The target is a WGR domain-containing protein from Methylococcaceae.

Target sequence: MLTPVAYLEARDPARNIHRAYSIAYGQDLFGNWIVETTYGRIGAKGRTIVTIVGNEDEALKYVQKSLKRRQTAPKRIGVGYENRQS

Starting binder sequence: MSLEEELKKVFNELVEKYKDSKNKNNLIVAEFGDILHEDFLEKGKIKSFAVSADPDTIQIKITSDEGVLYLIAQKN

Structure prediction before any mutation:
Amino acid sequence: MLTPVAYLEARDPARNIHRAYSIAYGQDLFGNWIVETTYGRIGAKGRTIVTIVGNEDEALKYVQKSLKRRQTAPKRIGVGYENRQS
Amino acid sequence: MSLEEELKKVFNELVEKYKDSKNKNNLIVAEFGDILHEDFLEKGKIKSFAVSADPDTIQIKITSDEGVLYLIAQKN
Repeated sequence: MLTPVAYLEARDPARNIHRAYSIAYGQDLFGNWIVETTYGRIGAKGRTIVTIVGNEDEALKYVQKSLKRRQTAPKRIGVGYENRQS
Repeated sequence: MSLEEELKKVFNELVEKYKDSKNKNNLIVAEFGDILHEDFLEKGKIKSFAVSADPDTIQIKITSDEGVLYLIAQKN
């Protein structure tokens, strides 16, 4: 069972930016460590990518790297990601 | 039996069934997809699923009310 980490949205209607991002990690049914990322337009299915990693530490490092990239969004695309999960 | 135990049992039975088949990954995924649809999705045990295969990998995602489950089998 995967552990959800974050769900983020970036919105700038004037430039038609409506991006959603989510990330989760955990073990599959056979014990493989994985990171699941989903990105796309808010409200759409989006694109899901599953990355197999060697252990829990590698999964957590991958998650932190991915979230850090979202933190640099204001410099890259002019709008920031905001957490929409309680 | 838990959903996770049931899914693993069914998958392992299909691996055994097709162990000597030339297109085993495609046959496993095709039949697992039918089972997921008929015995799990239609009966309300899961919300959705996705299956895929290539010669080296089988990947199955299952979404339930309890969360997201993955089954990933790779060849070394």

All structures and binding effects described here are computed predictions, not measurements.

## Variant 1: K8Q, F11Q, I72A

The K8Q, F11Q, I72A variant is predicted to show weaker binding than the starting design. It places two glutamines in the binder's first helix and shortens a side chain in its third strand. Neither design docks convincingly, so contacts cannot explain the difference. The starting design remains the template, the best design so far, on which the next change is made.

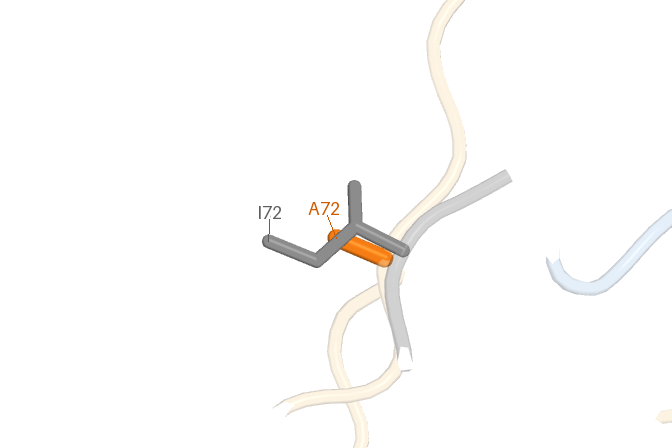
I72A, with the old binder overlaid on the new pose, the old side chain gray and the new one orange; target residues, blue in these close-ups, are too distant to appear. The close-ups each come from a single predicted structure, whose polar contacts are dashed; a bond that most other predictions lack is treated as absent in the text.

## Variant 2: F11A

If the binder is given F11A alone, it will likely bind the target better. A well-defined complex now appears, with Ala11 of the first helix resting against the target's loop residue Phe30. Replacing a bulky ring with a methyl group plausibly makes room for that loop. This variant becomes the template.

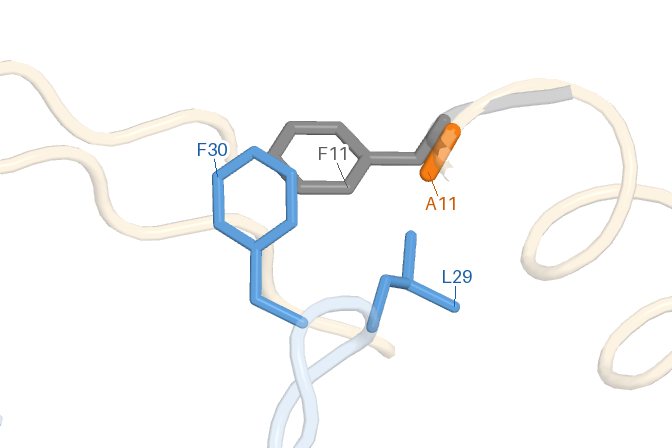
F11A near target Leu29 and Phe30, with the old binder overlaid on the new pose.

## Variant 3: E4K

The charge reversal E4K in the binder's first helix is predicted to weaken binding. Glu4 hydrogen-bonds to the backbone of target Met1, whereas the Lys4 variant has no reliable docking position. Lysine cannot accept a hydrogen bond as a carboxylate does, which may explain the loss. Glu4 stays.

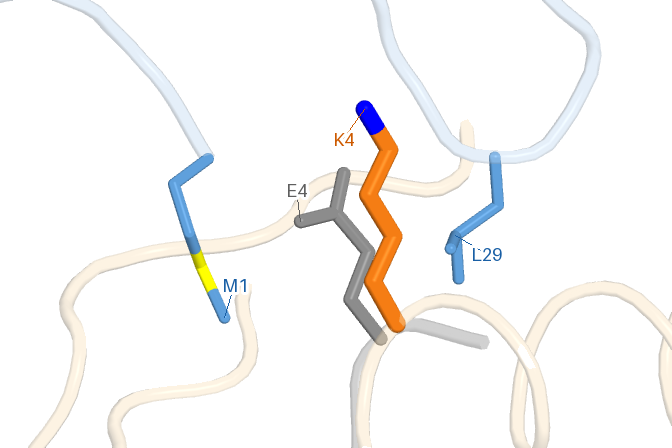
E4K beside target Met1 and Leu29.

## Variant 4: Y70V

The Y70V variant is expected to bind much more weakly than the template. Tyr70, in the binder's third strand, lies against target Leu2, Ile34, Glu36 and Val50. It also hydrogen-bonds to Glu36 and pairs backbone to backbone with Leu29. With valine, the placement becomes uncertain, probably because so short a side chain can neither cover this surface nor reach Glu36. Tyr70 is retained.

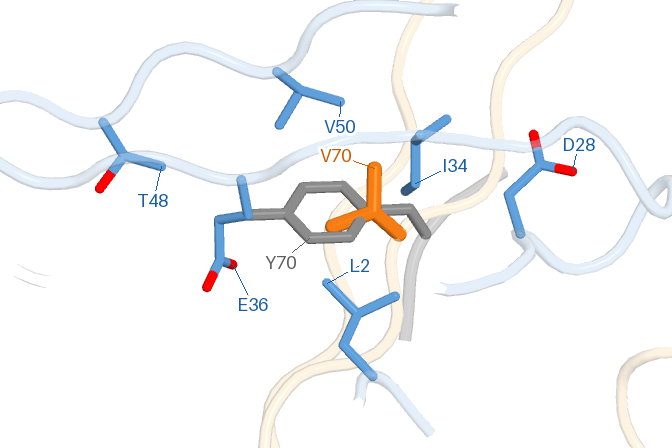
Y70V overlaid on the earlier pose, among target Leu2, Ile34, Glu36 and Val50.

## Variant 5: A11G

Given A11G, the binder will likely bind far worse. Glycine removes the methyl group that meets target Phe30, and no dependable complex is found. Both the missing nonpolar contact and glycine's tendency to loosen helices could contribute. The template keeps Ala11.

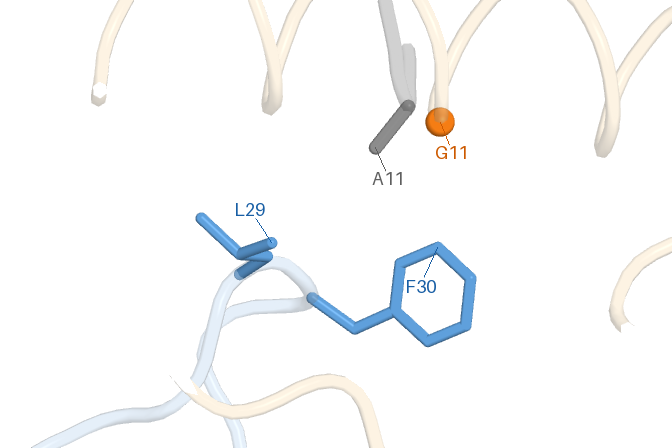
A11G next to target Leu29 and Phe30.

## Variant 6: A11L

The larger nonpolar substitution A11L in the binder is predicted to weaken binding greatly. Alanine's fit against target Phe30 again gives way to an uncertain placement. Since phenylalanine and glycine also fare worse, the space seems to suit a methyl group and little more. Ala11 stays.

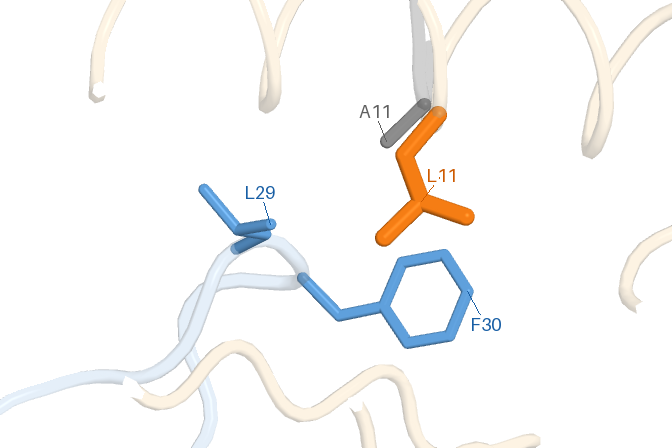
A11L overlaid on the earlier pose, near target Leu29 and Phe30.

## Variant 7: I28F, Y70V, L71Y

The I28F, Y70V, L71Y variant is expected to show much weaker binding than the template. Binder Ile28, in the second helix, contacts target Phe30, while binder Leu71, beside Tyr70, contacts both Leu29 and Phe30. The variant has no clear binding position. Y70V is highly damaging by itself, so the two new rings cannot be judged. None of the changes is kept.

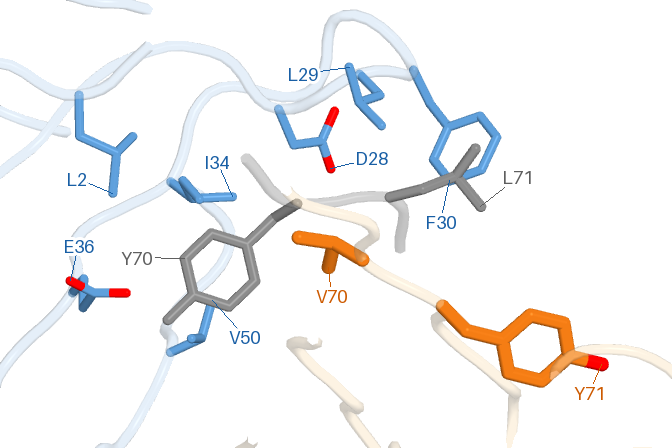
Y70V and L71Y with target Leu2, Leu29, Phe30, Ile34, Glu36 and Val50.

## Variant 8: K8V, G67I

If the binder receives K8V and G67I, it will likely bind far worse. In the template, Lys8 leans against target Leu29, and Gly67, at the start of the third strand, grazes Met1. The variant does not dock reliably. Valine may suit the helix poorly, or isoleucine may strain a backbone that needs glycine's flexibility. The template is unchanged.

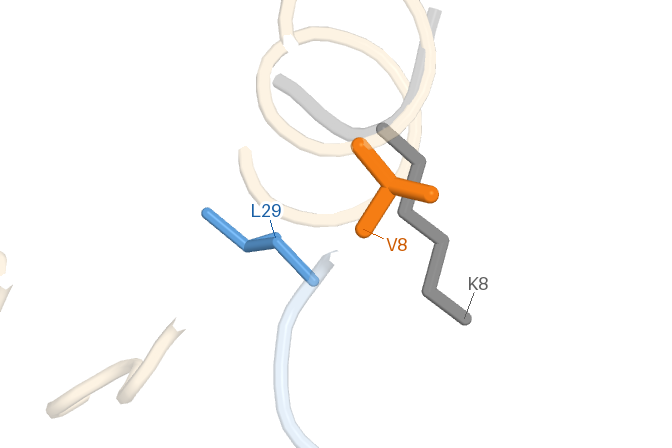
K8V overlaid on the earlier pose, beside target Leu29.

## Variant 9: S64Y

The second-strand change S64Y in the binder is predicted to leave binding about as it is. Serine and tyrosine both just brush target Met1, although binder Glu4 now also rests against that residue. Position 64 appears too peripheral for a ring to add much. Ser64 stays.

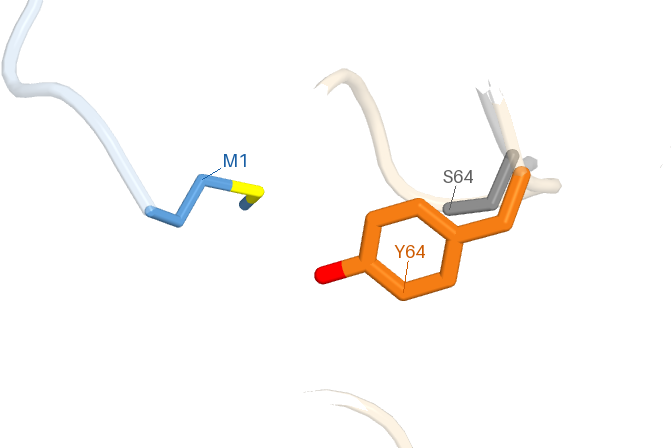
S64Y near target Met1.

## Variant 10: V15K, G33S, L69F

The V15K, G33S, L69F variant is predicted to show much stronger binding than the template. In the third strand, Leu69 contacts target Met1, and Phe69 reaches Leu29 as well. Lys15 preserves valine's contact with target Phe30, probably through its hydrocarbon stem. Position 33, in the second helix, has no lasting contact before or after.

Elsewhere, binder Lys61 gains a salt bridge to target Glu36, and binder Val68 gains side-chain contact and a backbone hydrogen bond with Leu2. Binder Ile28 leaves Phe30, and Ile72 loses a backbone hydrogen bond to target Asn32. The broader nonpolar surface of Phe69 is a plausible contributor, but no change is tested alone. All three enter the template.

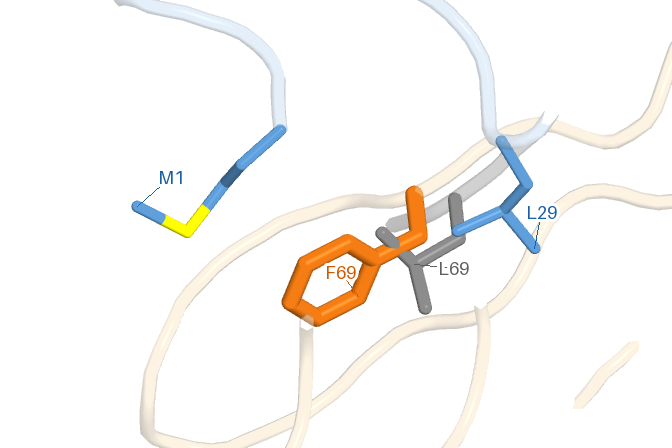
L69F with target Met1 and Leu29.

## Variant 11: Q59D, K61F

With Q59D and K61F in its second strand, the binder will likely bind far worse. Lys61's salt bridge to target Glu36 gives way to a glancing phenylalanine contact, and Asp59 loses glutamine's light touch on target Val50. Binder Val68 also loses both interactions with Leu2, though Ile28 regains Phe30. Removing a positive charge while adding a negative one probably suits the area around Glu36 poorly. Both changes are discarded.

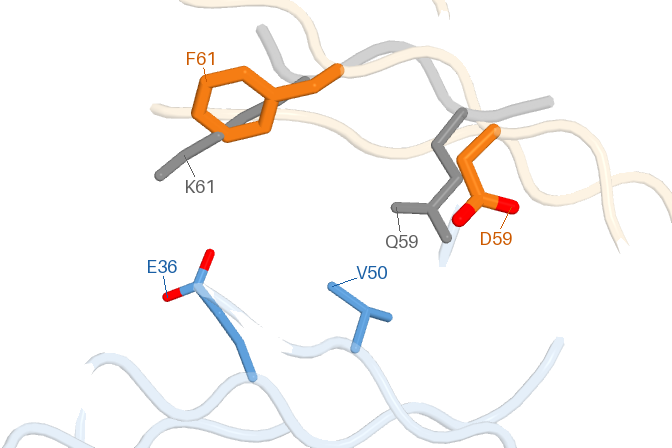
K61F and Q59D with target Glu36 and Val50.

## Variant 12: K8E, K15Y, I62Y

The triple change K8E, K15Y, I62Y in the binder is predicted to weaken binding greatly. Lys8 and Lys15 lie against target Leu29 and Phe30 respectively, and second-strand Ile62 skims Leu29. The variant finds no settled position. A carboxylate near this nonpolar loop, or crowding by the tyrosines, could be responsible. The template stands.

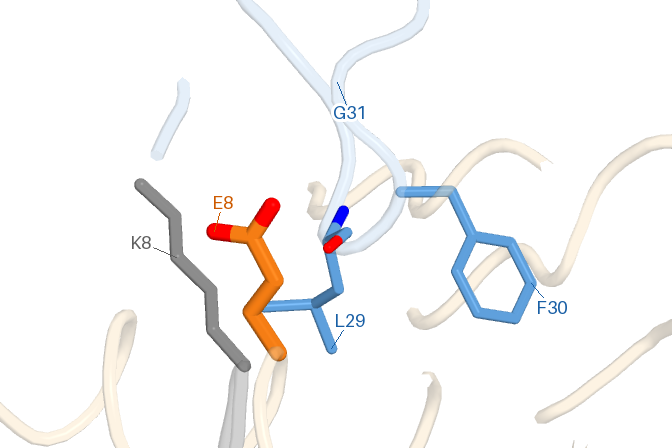
K8E overlaid on the earlier pose, near target Leu29, Phe30 and Gly31.

## Variant 13: K8I, A73V

The K8I, A73V variant is expected to show stronger binding than the template. Ile8 keeps lysine's contact with target Leu29 while dispensing with the charge. In the third strand, Val73 lightly touches target Phe30, with which alanine has no consistent contact. Binder Ile72 loses contact with target Ile52. A more hydrophobic surround for the loop may explain the gain, though the two contributions cannot be separated. This variant becomes the template.

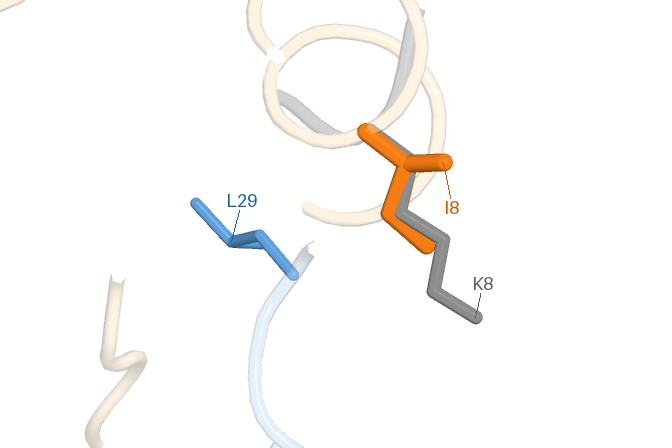
K8I beside target Leu29.

## Variant 14: Q59E

If the binder is given Q59E, it will likely bind far worse. Glutamate grazes target Val50 just as glutamine does. Binder Val68 loses its side-chain contact with Leu2, while Ile72 regains Ile52. These small shifts hardly explain so large an effect. The new charge may be repelled by target Glu36 or be costly to shield from water, which would also fit the variant containing Q59D. Gln59 stays.

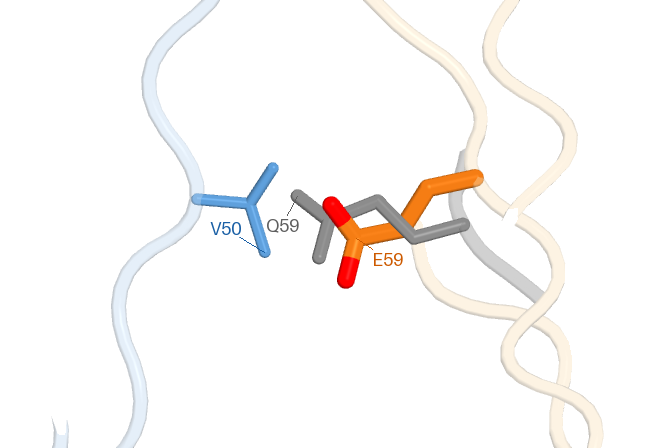
Q59E near target Val50.

## Variant 15: L71E

The third-strand change L71E in the binder is predicted to weaken binding greatly. Leucine contacts both target Leu29 and Phe30, but glutamate retains only Phe30. New contacts from binder Ala11 to Leu29 and from Ile72 to Ile52 do not compensate. Burying a carboxylate against two hydrophobic side chains is probably costly. Leu71 is retained.

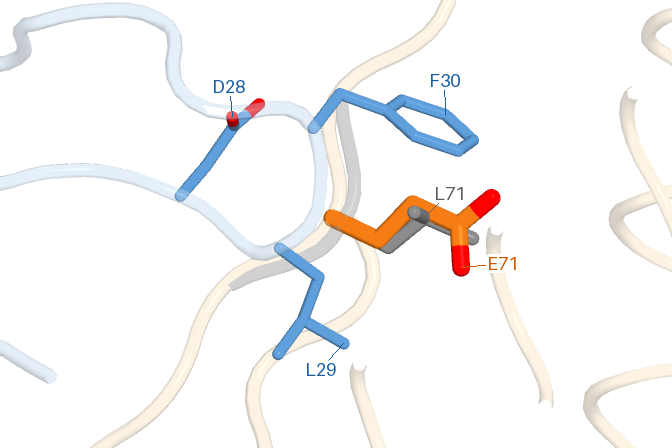
L71E with target Asp28, Leu29 and Phe30.

## Variant 16: L7V, Y70F

The L7V, Y70F variant is expected to bind much more weakly than the template. Valine shortens a first-helix side chain that meets target Leu29, and phenylalanine lacks the hydroxyl that Tyr70 offers to target Glu36. Docking becomes uncertain. Either loss could be responsible, so the hydroxyl's own value remains unresolved. Neither change is kept.

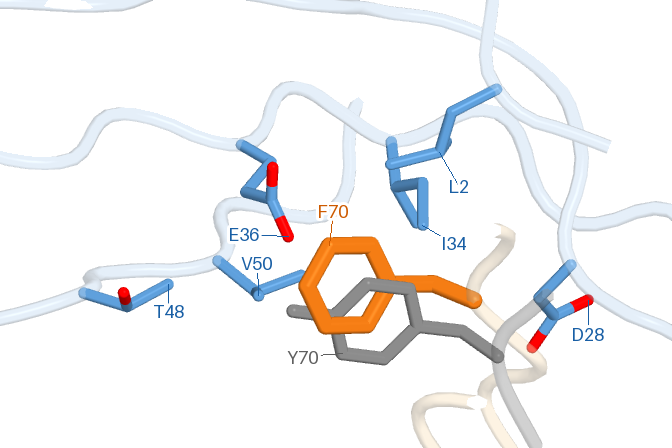
Y70F overlaid on the earlier pose, among target Leu2, Ile34, Glu36 and Val50.

## Variant 17: V68I

Given V68I, the binder will likely bind about as well as before. Both residues rest against target Leu2 and share a backbone hydrogen bond with it. Both are also β-branched and suit a strand, so the extra carbon seems to matter little. Val68 stays.

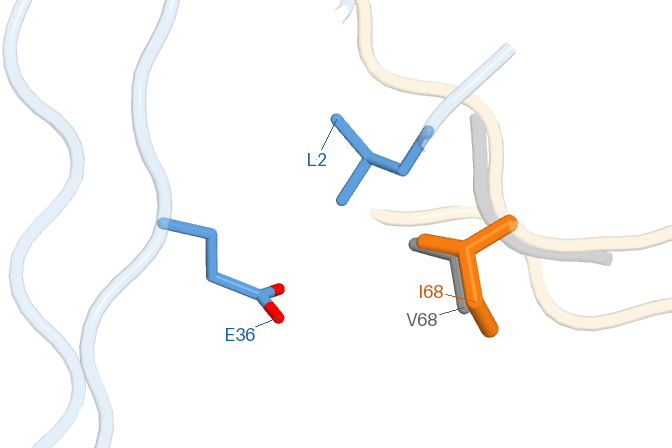
V68I with target Leu2 and Glu36.

## The final design

The best design is variant 13, which carries K8I, F11A, V15K, G33S, L69F and A73V. It has a confidently modelled interface and is predicted to bind far better than the starting design.

Final binder sequence: MSLEEELIKVANELKEKYKDSKNKNNLIVAEFSDILHEDFLEKGKIKSFAVSADPDTIQIKITSDEGVFYLIVQKN

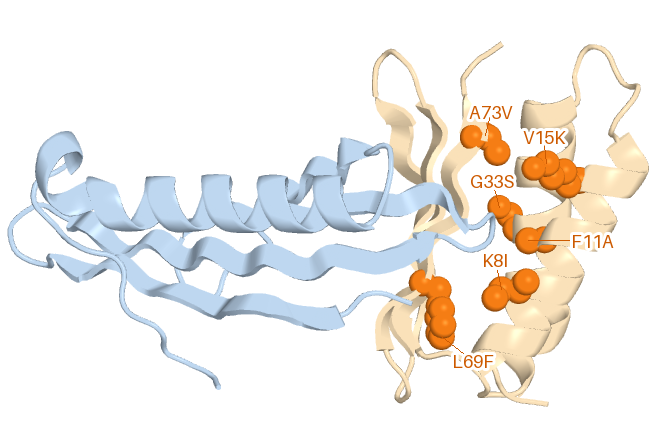
The final complex, with the target pale blue, the binder pale orange and side chains that differ from the start as orange spheres.

The predictions favor a binder that surrounds the target's Leu29–Phe30 loop with nonpolar surface. Binder Leu7, Ile8, Phe32, Phe69 and Leu71 meet Leu29, while Ala11, Lys15 and Leu71 meet Phe30. Position 11 does best with alanine, and position 71 prefers leucine to glutamate.

The binder's third strand supplies backbone hydrogen bonds from positions 68, 70 and 72 to target Leu2, Leu29 and Asp28 respectively. Valine or isoleucine serves at 68, and tyrosine is favored at 70, where it covers target Leu2, Ile34 and Val50 and bonds to Glu36. Around this core, the models favor Lys61 paired with target Glu36, a neutral glutamine at 59, and Glu4 bonded to the backbone of target Met1.

The changes to avoid, by these predictions, are glycine or bulky residues at 11, a small side chain at 70, negative charge at 59 or 71, and lysine at 4.